# Fitting a nanobody to the strands of a DUF306 domain

A binding site built largely from β-strands poses two chemical problems at once: backbone groups need well-aligned hydrogen-bond partners, while greasy side chains need cover that does not strand their charged neighbours away from water. This site on a DUF306 domain-containing protein from a Gammaproteobacteria bacterium is such a surface, with leucines and aromatic rings lying among lysine and arginine.

Target sequence: MIRYFCFSLLLFFCLNINASSLSNKSIICSTNKFTVKGGFVFTSDNTLDRYNILLNLDTGKQYIKKSSHCYTLINNEYAITEKSIDKGCGKPNSYIDSNSLEYMMLFDEYMLSANCSLFDGDLIEAINNSLIK

Starting nanobody: QVQLQESGGGLVQAGGSLRLSCAASAAIDSNVIVGWYRQAPGKERAAAAAAGGGGSTYAADSVKGRFTISRDNAKNTVYLQMNSLKPEDTAVYYCAAQPEGGLGLEYWGQGTQVTVSS

Predicted starting complex, target first:
Amino acid sequence: MIRYFCFSLLLFFCLNINASSLSNKSIICSTNKFTVKGGFVFTSDNTLDRYNILLNLDTGKQYIKKSSHCYTLINNEYAITEKSIDKGCGKPNSYIDSNSLEYMMLFDEYMLSANCSLFDGDLIEAINNSLIK
Amino acid sequence: QVQLQESGGGLVQAGGSLRLSCAASAAIDSNVIVGWYRQAPGKERAAAAAAGGGGSTYAADSVKGRFTISRDNAKNTVYLQMNSLKPEDTAVYYCAAQPEGGLGLEYWGQGTQVTVSS
């Protein structure tokens, strides 16, 4: 009786520890003290959309680039693949700490970082309002 | 972390010239866009000039023909040559670098003041 109860509790507990807590949520990311630098929309338990801010050298204006990637939760970090979904995902090259939401990207021996926070609203509109026009 | 350090700002009379330098603590390769942004008092920050690693450059219409951006990748340094300076060019000038592949995060310098007196 107690063994079956503990086993059932452990099964329910294991099922309840699913790492899907950010699914359908957005985070907005910034560096230094001034500006939004992009963000993420967690589209499922293992996929997300990444929103980068790039400079168009023909116009001098910033624009948003969207790409869809795989991710997994590894060692309390969301490990995000370098390659997009349409290119087979591949190995991770960037990470979001699941507690602090600090973003880190590995680029050779350099690390790019940003501070992210949960965002409630239209992420694309918020990023667009921060662009240098 | 890559750090950017601007130098070469100061006070200059209209019609004069300045050369801004931006030293990077790490290699600037073909996958890094480097640019100069400026913010005049009471205005929003705007791109003045930018360069890609493949030789593509940008200059805002207001500075075209007067400002020239160049890169010395051996020194990890980007230059902004500013000629025929006008009082309207008075601003804080920021160097920024945008590596490909991440969030598009720009590394920013602390800025250098350029003041053009009439």

Every structure and effect on binding here is computed, not measured. Residues are numbered sequentially along each chain, without an antibody scheme. Each mutant is compared with its parent, the best design up to that point.

## G102E, L105M and Y107N

All three mutations lie in CDR3. The backbone of G102 hydrogen-bonds to target N52, L105 rests against target T31, K37 and L112 through A114, and Y107 also leans on target L112.

The mutant is predicted to be harmful and is dropped. It cannot be placed reliably on the target, so there are no new contacts to read, and no single mutation can be blamed.

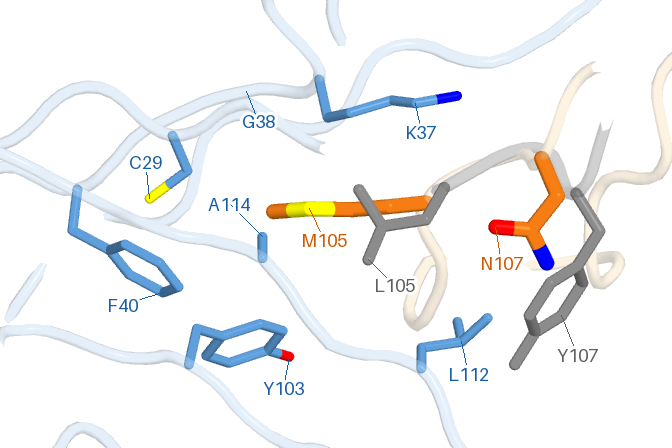
L105M and Y107N near target K37, L112 and A114, with old side chains gray, new ones orange and target residues blue. Only one of the repeated predictions is pictured each time, with dashes for its possible hydrogen bonds; the text counts only contacts that most of the models share.

## Y58K, G102L and L103V

In CDR2, Y58 covers target L57, T59 and G60. In CDR3, G102 and L103 both make backbone hydrogen bonds to target N52, and the leucine sits among target C29, F40, R50 and Y103.

This combination is also predicted to be harmful, and its binding mode is uncertain. Losing the aromatic ring or shortening the leucine could cost packing, and a side chain at 102 could crowd the loop.

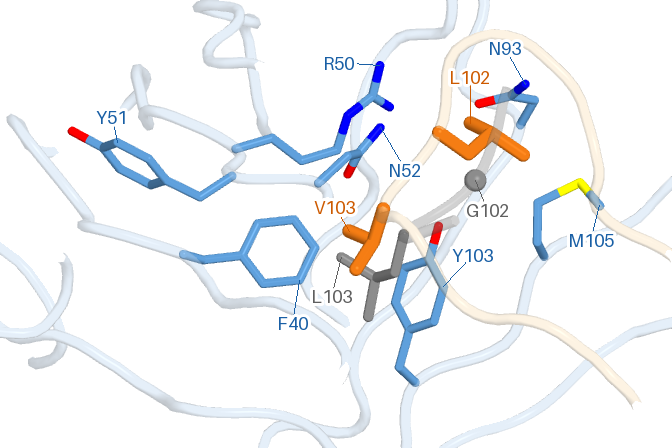
L103V and G102L beside target F40, R50, N52 and Y103.

## I28L, T57S and E106Q

I28 in CDR1 has no lasting contact with the target, T57 in CDR2 grazes target L57, and E106 in CDR3 forms a salt bridge with target K37.

Together the mutations are predicted to be helpful, and all three pass into the new parent. L28 and S57 behave like their predecessors, while Q106 gives up the salt bridge and finds no steady partner. The binder's G101 gains a backbone hydrogen bond to target Y103, but its Y37 and W108 leave target I132, and its L105 leaves target A114. These contacts do not readily explain the gain, though the salt bridge appears dispensable.

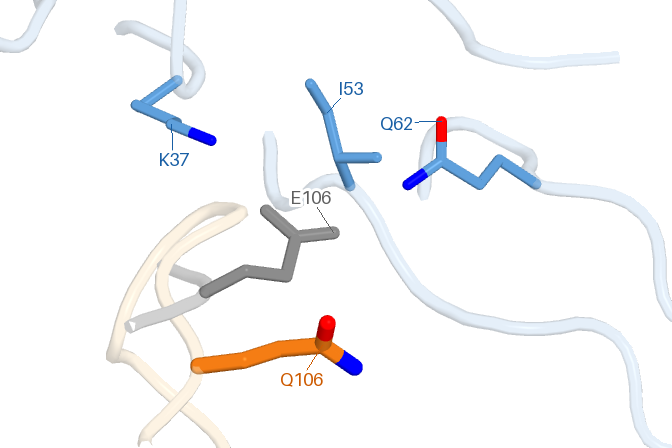
E106Q with target K37, I53 and Q62.

## G104R

G104 lies between the two CDR3 leucines, just brushing target K37 and I53.

Arginine here is predicted to be very harmful, and no dependable complex emerges. There is probably too little room for it, and a positive charge near target K37 may add repulsion. The loop may also need glycine's backbone freedom.

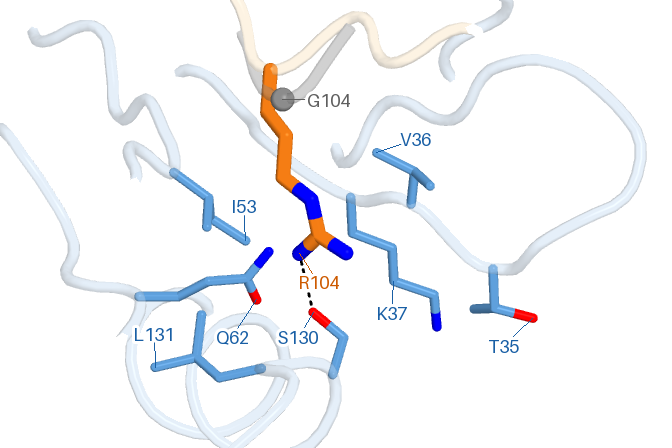
G104R amid target V36, K37, I53 and Q62.

## S56V, Q98D and G101L

S56 in CDR2 touches target L57. In CDR3, Q98 hydrogen-bonds to the backbone of target I53 and lies against L54, while G101 has its backbone bond to target Y103.

The set is predicted to be strongly harmful, leaving the nanobody's position unresolved. Aspartate is shorter than glutamine and cannot donate a side-chain hydrogen bond, which makes Q98D a suspect, but the effects cannot be separated.

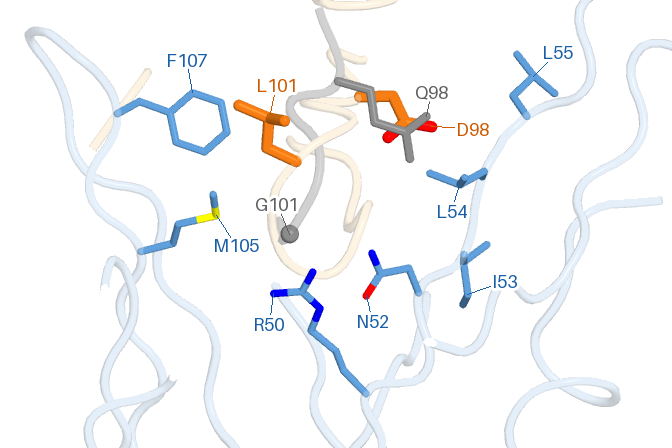
G101L and Q98D with target I53, L54, M105 and F107.

## Q98R

Here Q98, the partner of target I53 and L54, changes alone.

The mutation is predicted to be harmful. Arginine keeps the bond to the target I53 backbone but loses the contact with L54, and a new contact between binder I33 and target L55 does not make up for it. Glutamine's size or neutrality seems to matter beyond its hydrogen bond.

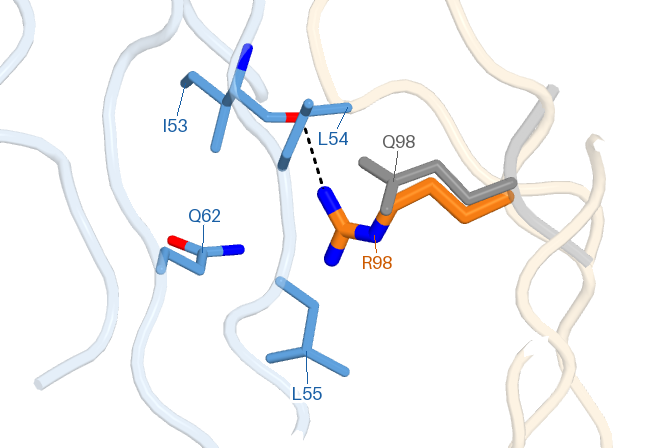
Q98R alongside target I53, L54, L55 and Q62.

## I33M, L103Y and L105N

I33 in CDR1 only skims target L55 and L57. In this parent, L103 nestles among target C29, K37, F40, R50 and Y103, and L105 meets target K37, L112 and S113.

Changing all three is predicted to be very harmful, with no trustworthy arrangement of the chains. Tyrosine may be too bulky at 103, and asparagine too polar to replace leucine at 105.

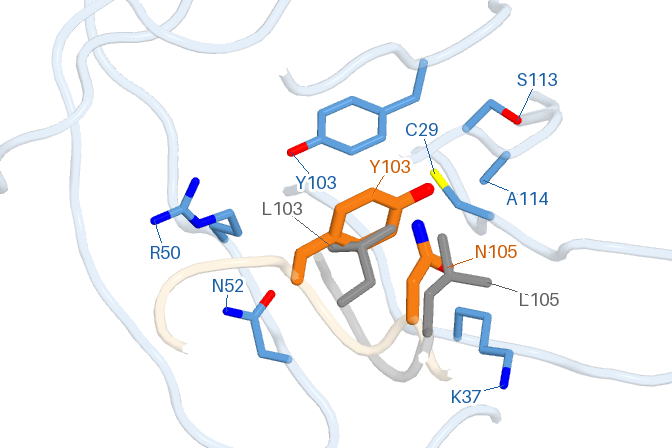
L103Y and L105N among target C29, K37, R50, Y103 and S113.

## G52P and L105I

G52 in CDR2 makes glancing contact with target L57, and L105 lies against target K37, L112 and S113.

The pair is predicted to be harmful, and the interface is left undefined. Isoleucine is as greasy as leucine but branches nearer the backbone, so shape may matter. Proline could equally be distorting CDR2.

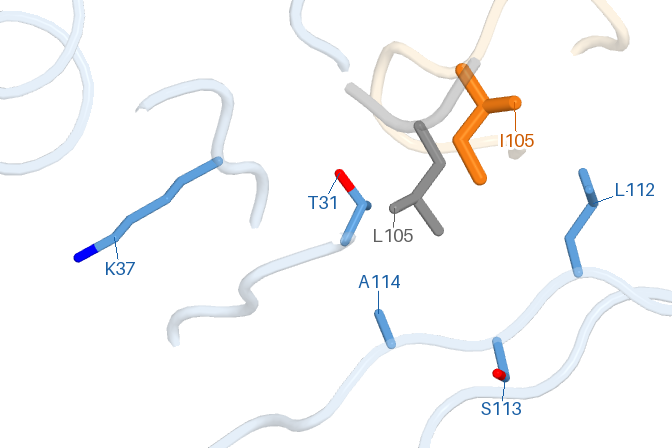
L105I near target T31, K37, L112 and S113.

## L105D

This mutation alone replaces the leucine that meets target K37, L112 and S113.

It is predicted to be severely harmful, and the mutant finds no convincing placement. Despite the nearby lysine, the position seems to call for hydrocarbon. Leucine can lie along lysine's aliphatic stem, whereas a carboxylate would pay heavily for shedding its water.

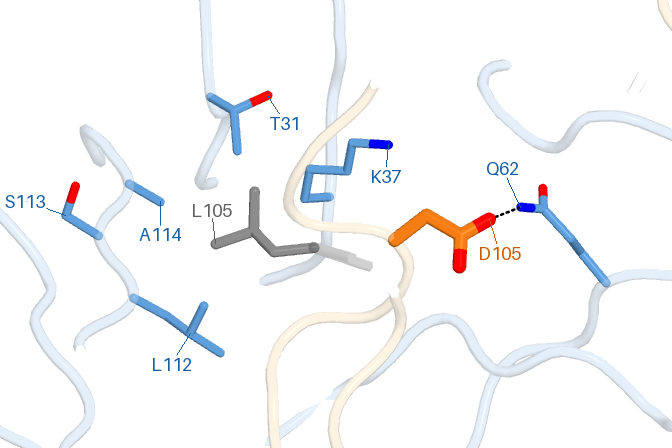
L105D with target T31, K37, L112 and S113.

## L103H and Y107S

L103 occupies the cluster around target F40 and R50. Binder Y107 now contacts target F107 and L112 and hydrogen-bonds to the backbone of M111.

This mutant is predicted to be very harmful, and its geometry is too uncertain to interpret. Both mutations reduce nonpolar surface in CDR3, and either could account for the loss.

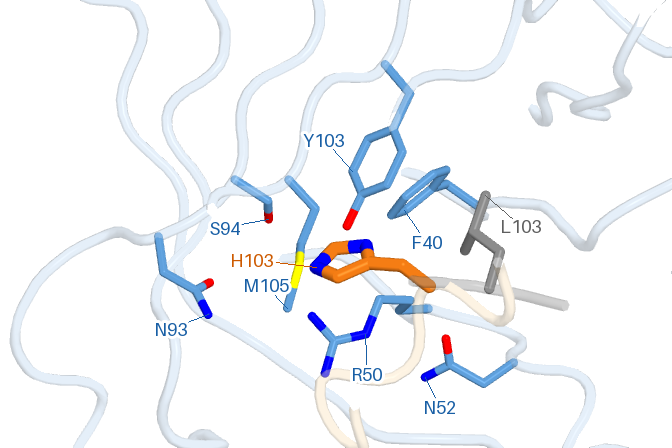
L103H, superimposed on the parent's pose, with target F40, R50, N52 and Y103.

## G101F

G101 in CDR3 holds target Y103 through a backbone hydrogen bond and has no side chain to offer.

Phenylalanine is predicted to be helpful and is carried forward. The hydrogen bond goes, the ring settles against target M105, F107 and L112, and the nanobody shifts. Binder Q1 gains a hydrogen bond to target S113, and I33 closes on target L55 and L57. Meanwhile, binder V32 and P99 leave target F107, and Q98 leaves target L54. Covering the hydrophobic patch probably outweighs these losses.

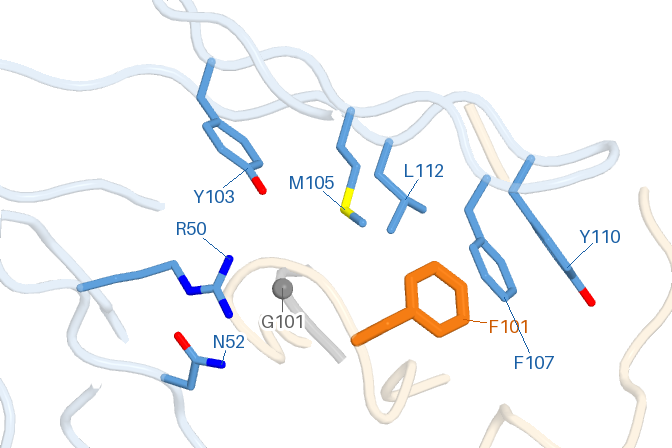
G101F with target Y103, M105, F107 and L112.

## V32I and A50Y

V32 in CDR1 now has no stable partner, and A50 in CDR2 scarcely reaches target L55 and L57.

The two mutations are predicted to be helpful, and both join the parent. Y50 spreads over target L55, L57 and G60, while I32 only brushes target Y110. Binder Q106 and W108 also gain hydrogen bonds to target T35. The tyrosine's cover of two leucines is an appealing explanation, although it is not tested alone.

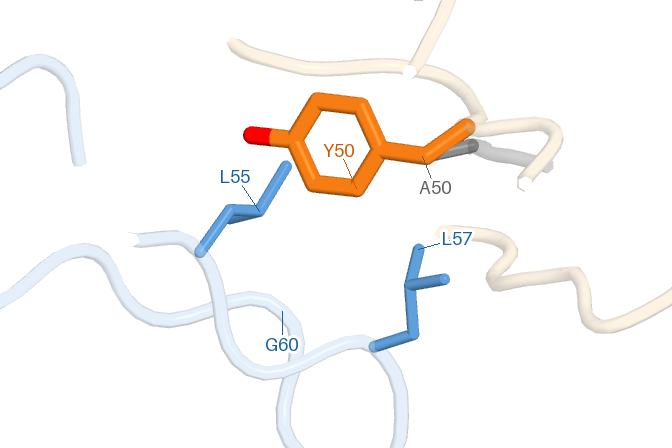
A50Y beside target L55, L57 and G60.

## L103F

L103 still sits among target C29, F40, R50 and Y103, with its backbone now paired to that of target I53.

Phenylalanine here is predicted to be very harmful, and the complex cannot be modelled with confidence. Hydrophobicity alone is apparently not enough. Valine, tyrosine and histidine at this position also appear in losing mutants, albeit with other mutations, which is consistent with a pocket fitted to leucine's shape.

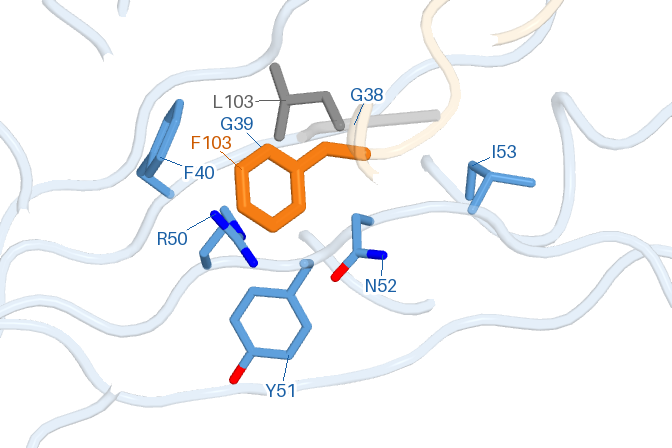
L103F, superimposed on the parent's pose, with target F40, R50, N52 and I53.

## S56Y and G104S

S56 in CDR2 rests on target L57, and G104 lightly touches target V36, N52 and I53.

Enlarging both is predicted to be strongly harmful, and no clear binding mode remains. Taken with G104R, this suggests that 104 needs glycine, though the tyrosine could be causing its own clash.

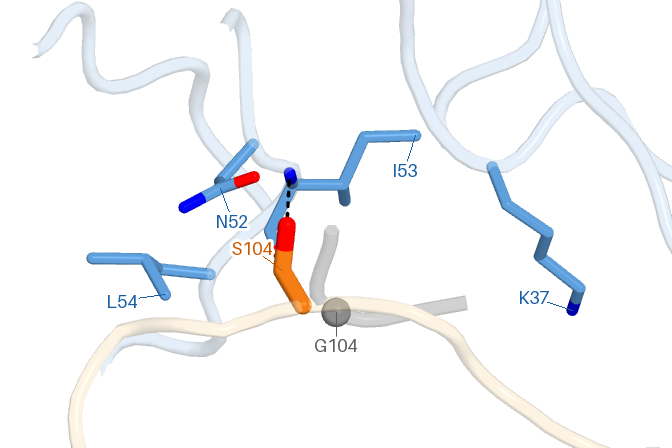
G104S near target K37, N52, I53 and L54.

## Y50H and F101Q

Y50 covers target L55, L57 and G60, and F101 covers target M105, F107 and L112.

Replacing them is predicted to be very harmful, so the parent stands. H50 keeps both target leucines but loses G60, and Q101 retains only target M105. Binder Q106 and W108 lose their bonds to target T35, and Q106 also leaves target V36. Poorer cover of both hydrophobic patches is the likely cause, with neither mutation isolated.

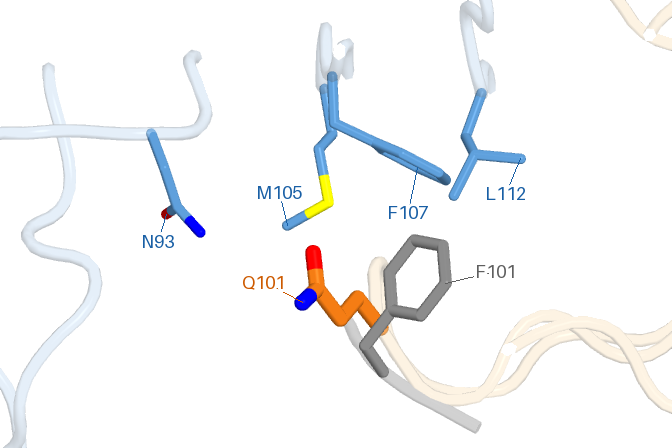
F101Q with target M105, F107 and L112.

## I28L, V32I, A50Y, T57S, G101F and E106Q together

The best design overall carries these six mutations: QVQLQESGGGLVQAGGSLRLSCAASAALDSNIIVGWYRQAPGKERAAAAYAGGGGSSYAADSVKGRFTISRDNAKNTVYLQMNSLKPEDTAVYYCAAQPEFGLGLQYWGQGTQVTVSS

It is predicted to be far better than the starting nanobody, although confidence in its modelled interface is only moderate. One possible liability is binder D29, which lies near the like-charged target D108.

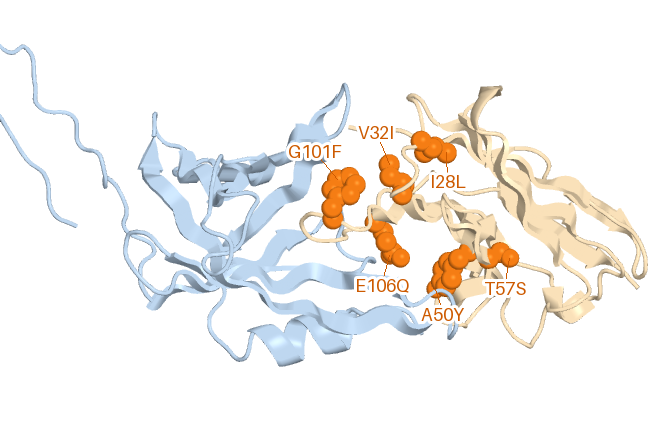
The whole complex, with the target pale blue, the binder pale orange and side chains changed from the start as orange spheres.

## What this target wants from a binder

The predictions favor a hydrophobic CDR3 of closely matched shape: phenylalanine at 101 over target M105, F107 and L112, leucine at 103 among target C29, F40, R50 and Y103, glycine at 104, and leucine at 105 against target T31 and K37. Around target L55, L57 and G60, they favor a second nonpolar cover, supplied by binder I33, Y50 and Y58.

Neutral hydrogen-bonding groups complete the modelled interface, with binder Q98 reaching target Q62, and Q106 and W108 reaching target T35. The predictions argue against arginine at 98 or 104, aspartate at 105, a ring at 103, and trading the aromatics at 50 and 101 together for more polar residues. Despite the charges at this site, they favor well-fitted hydrocarbon and neutral hydrogen bonds, with no need for a salt bridge.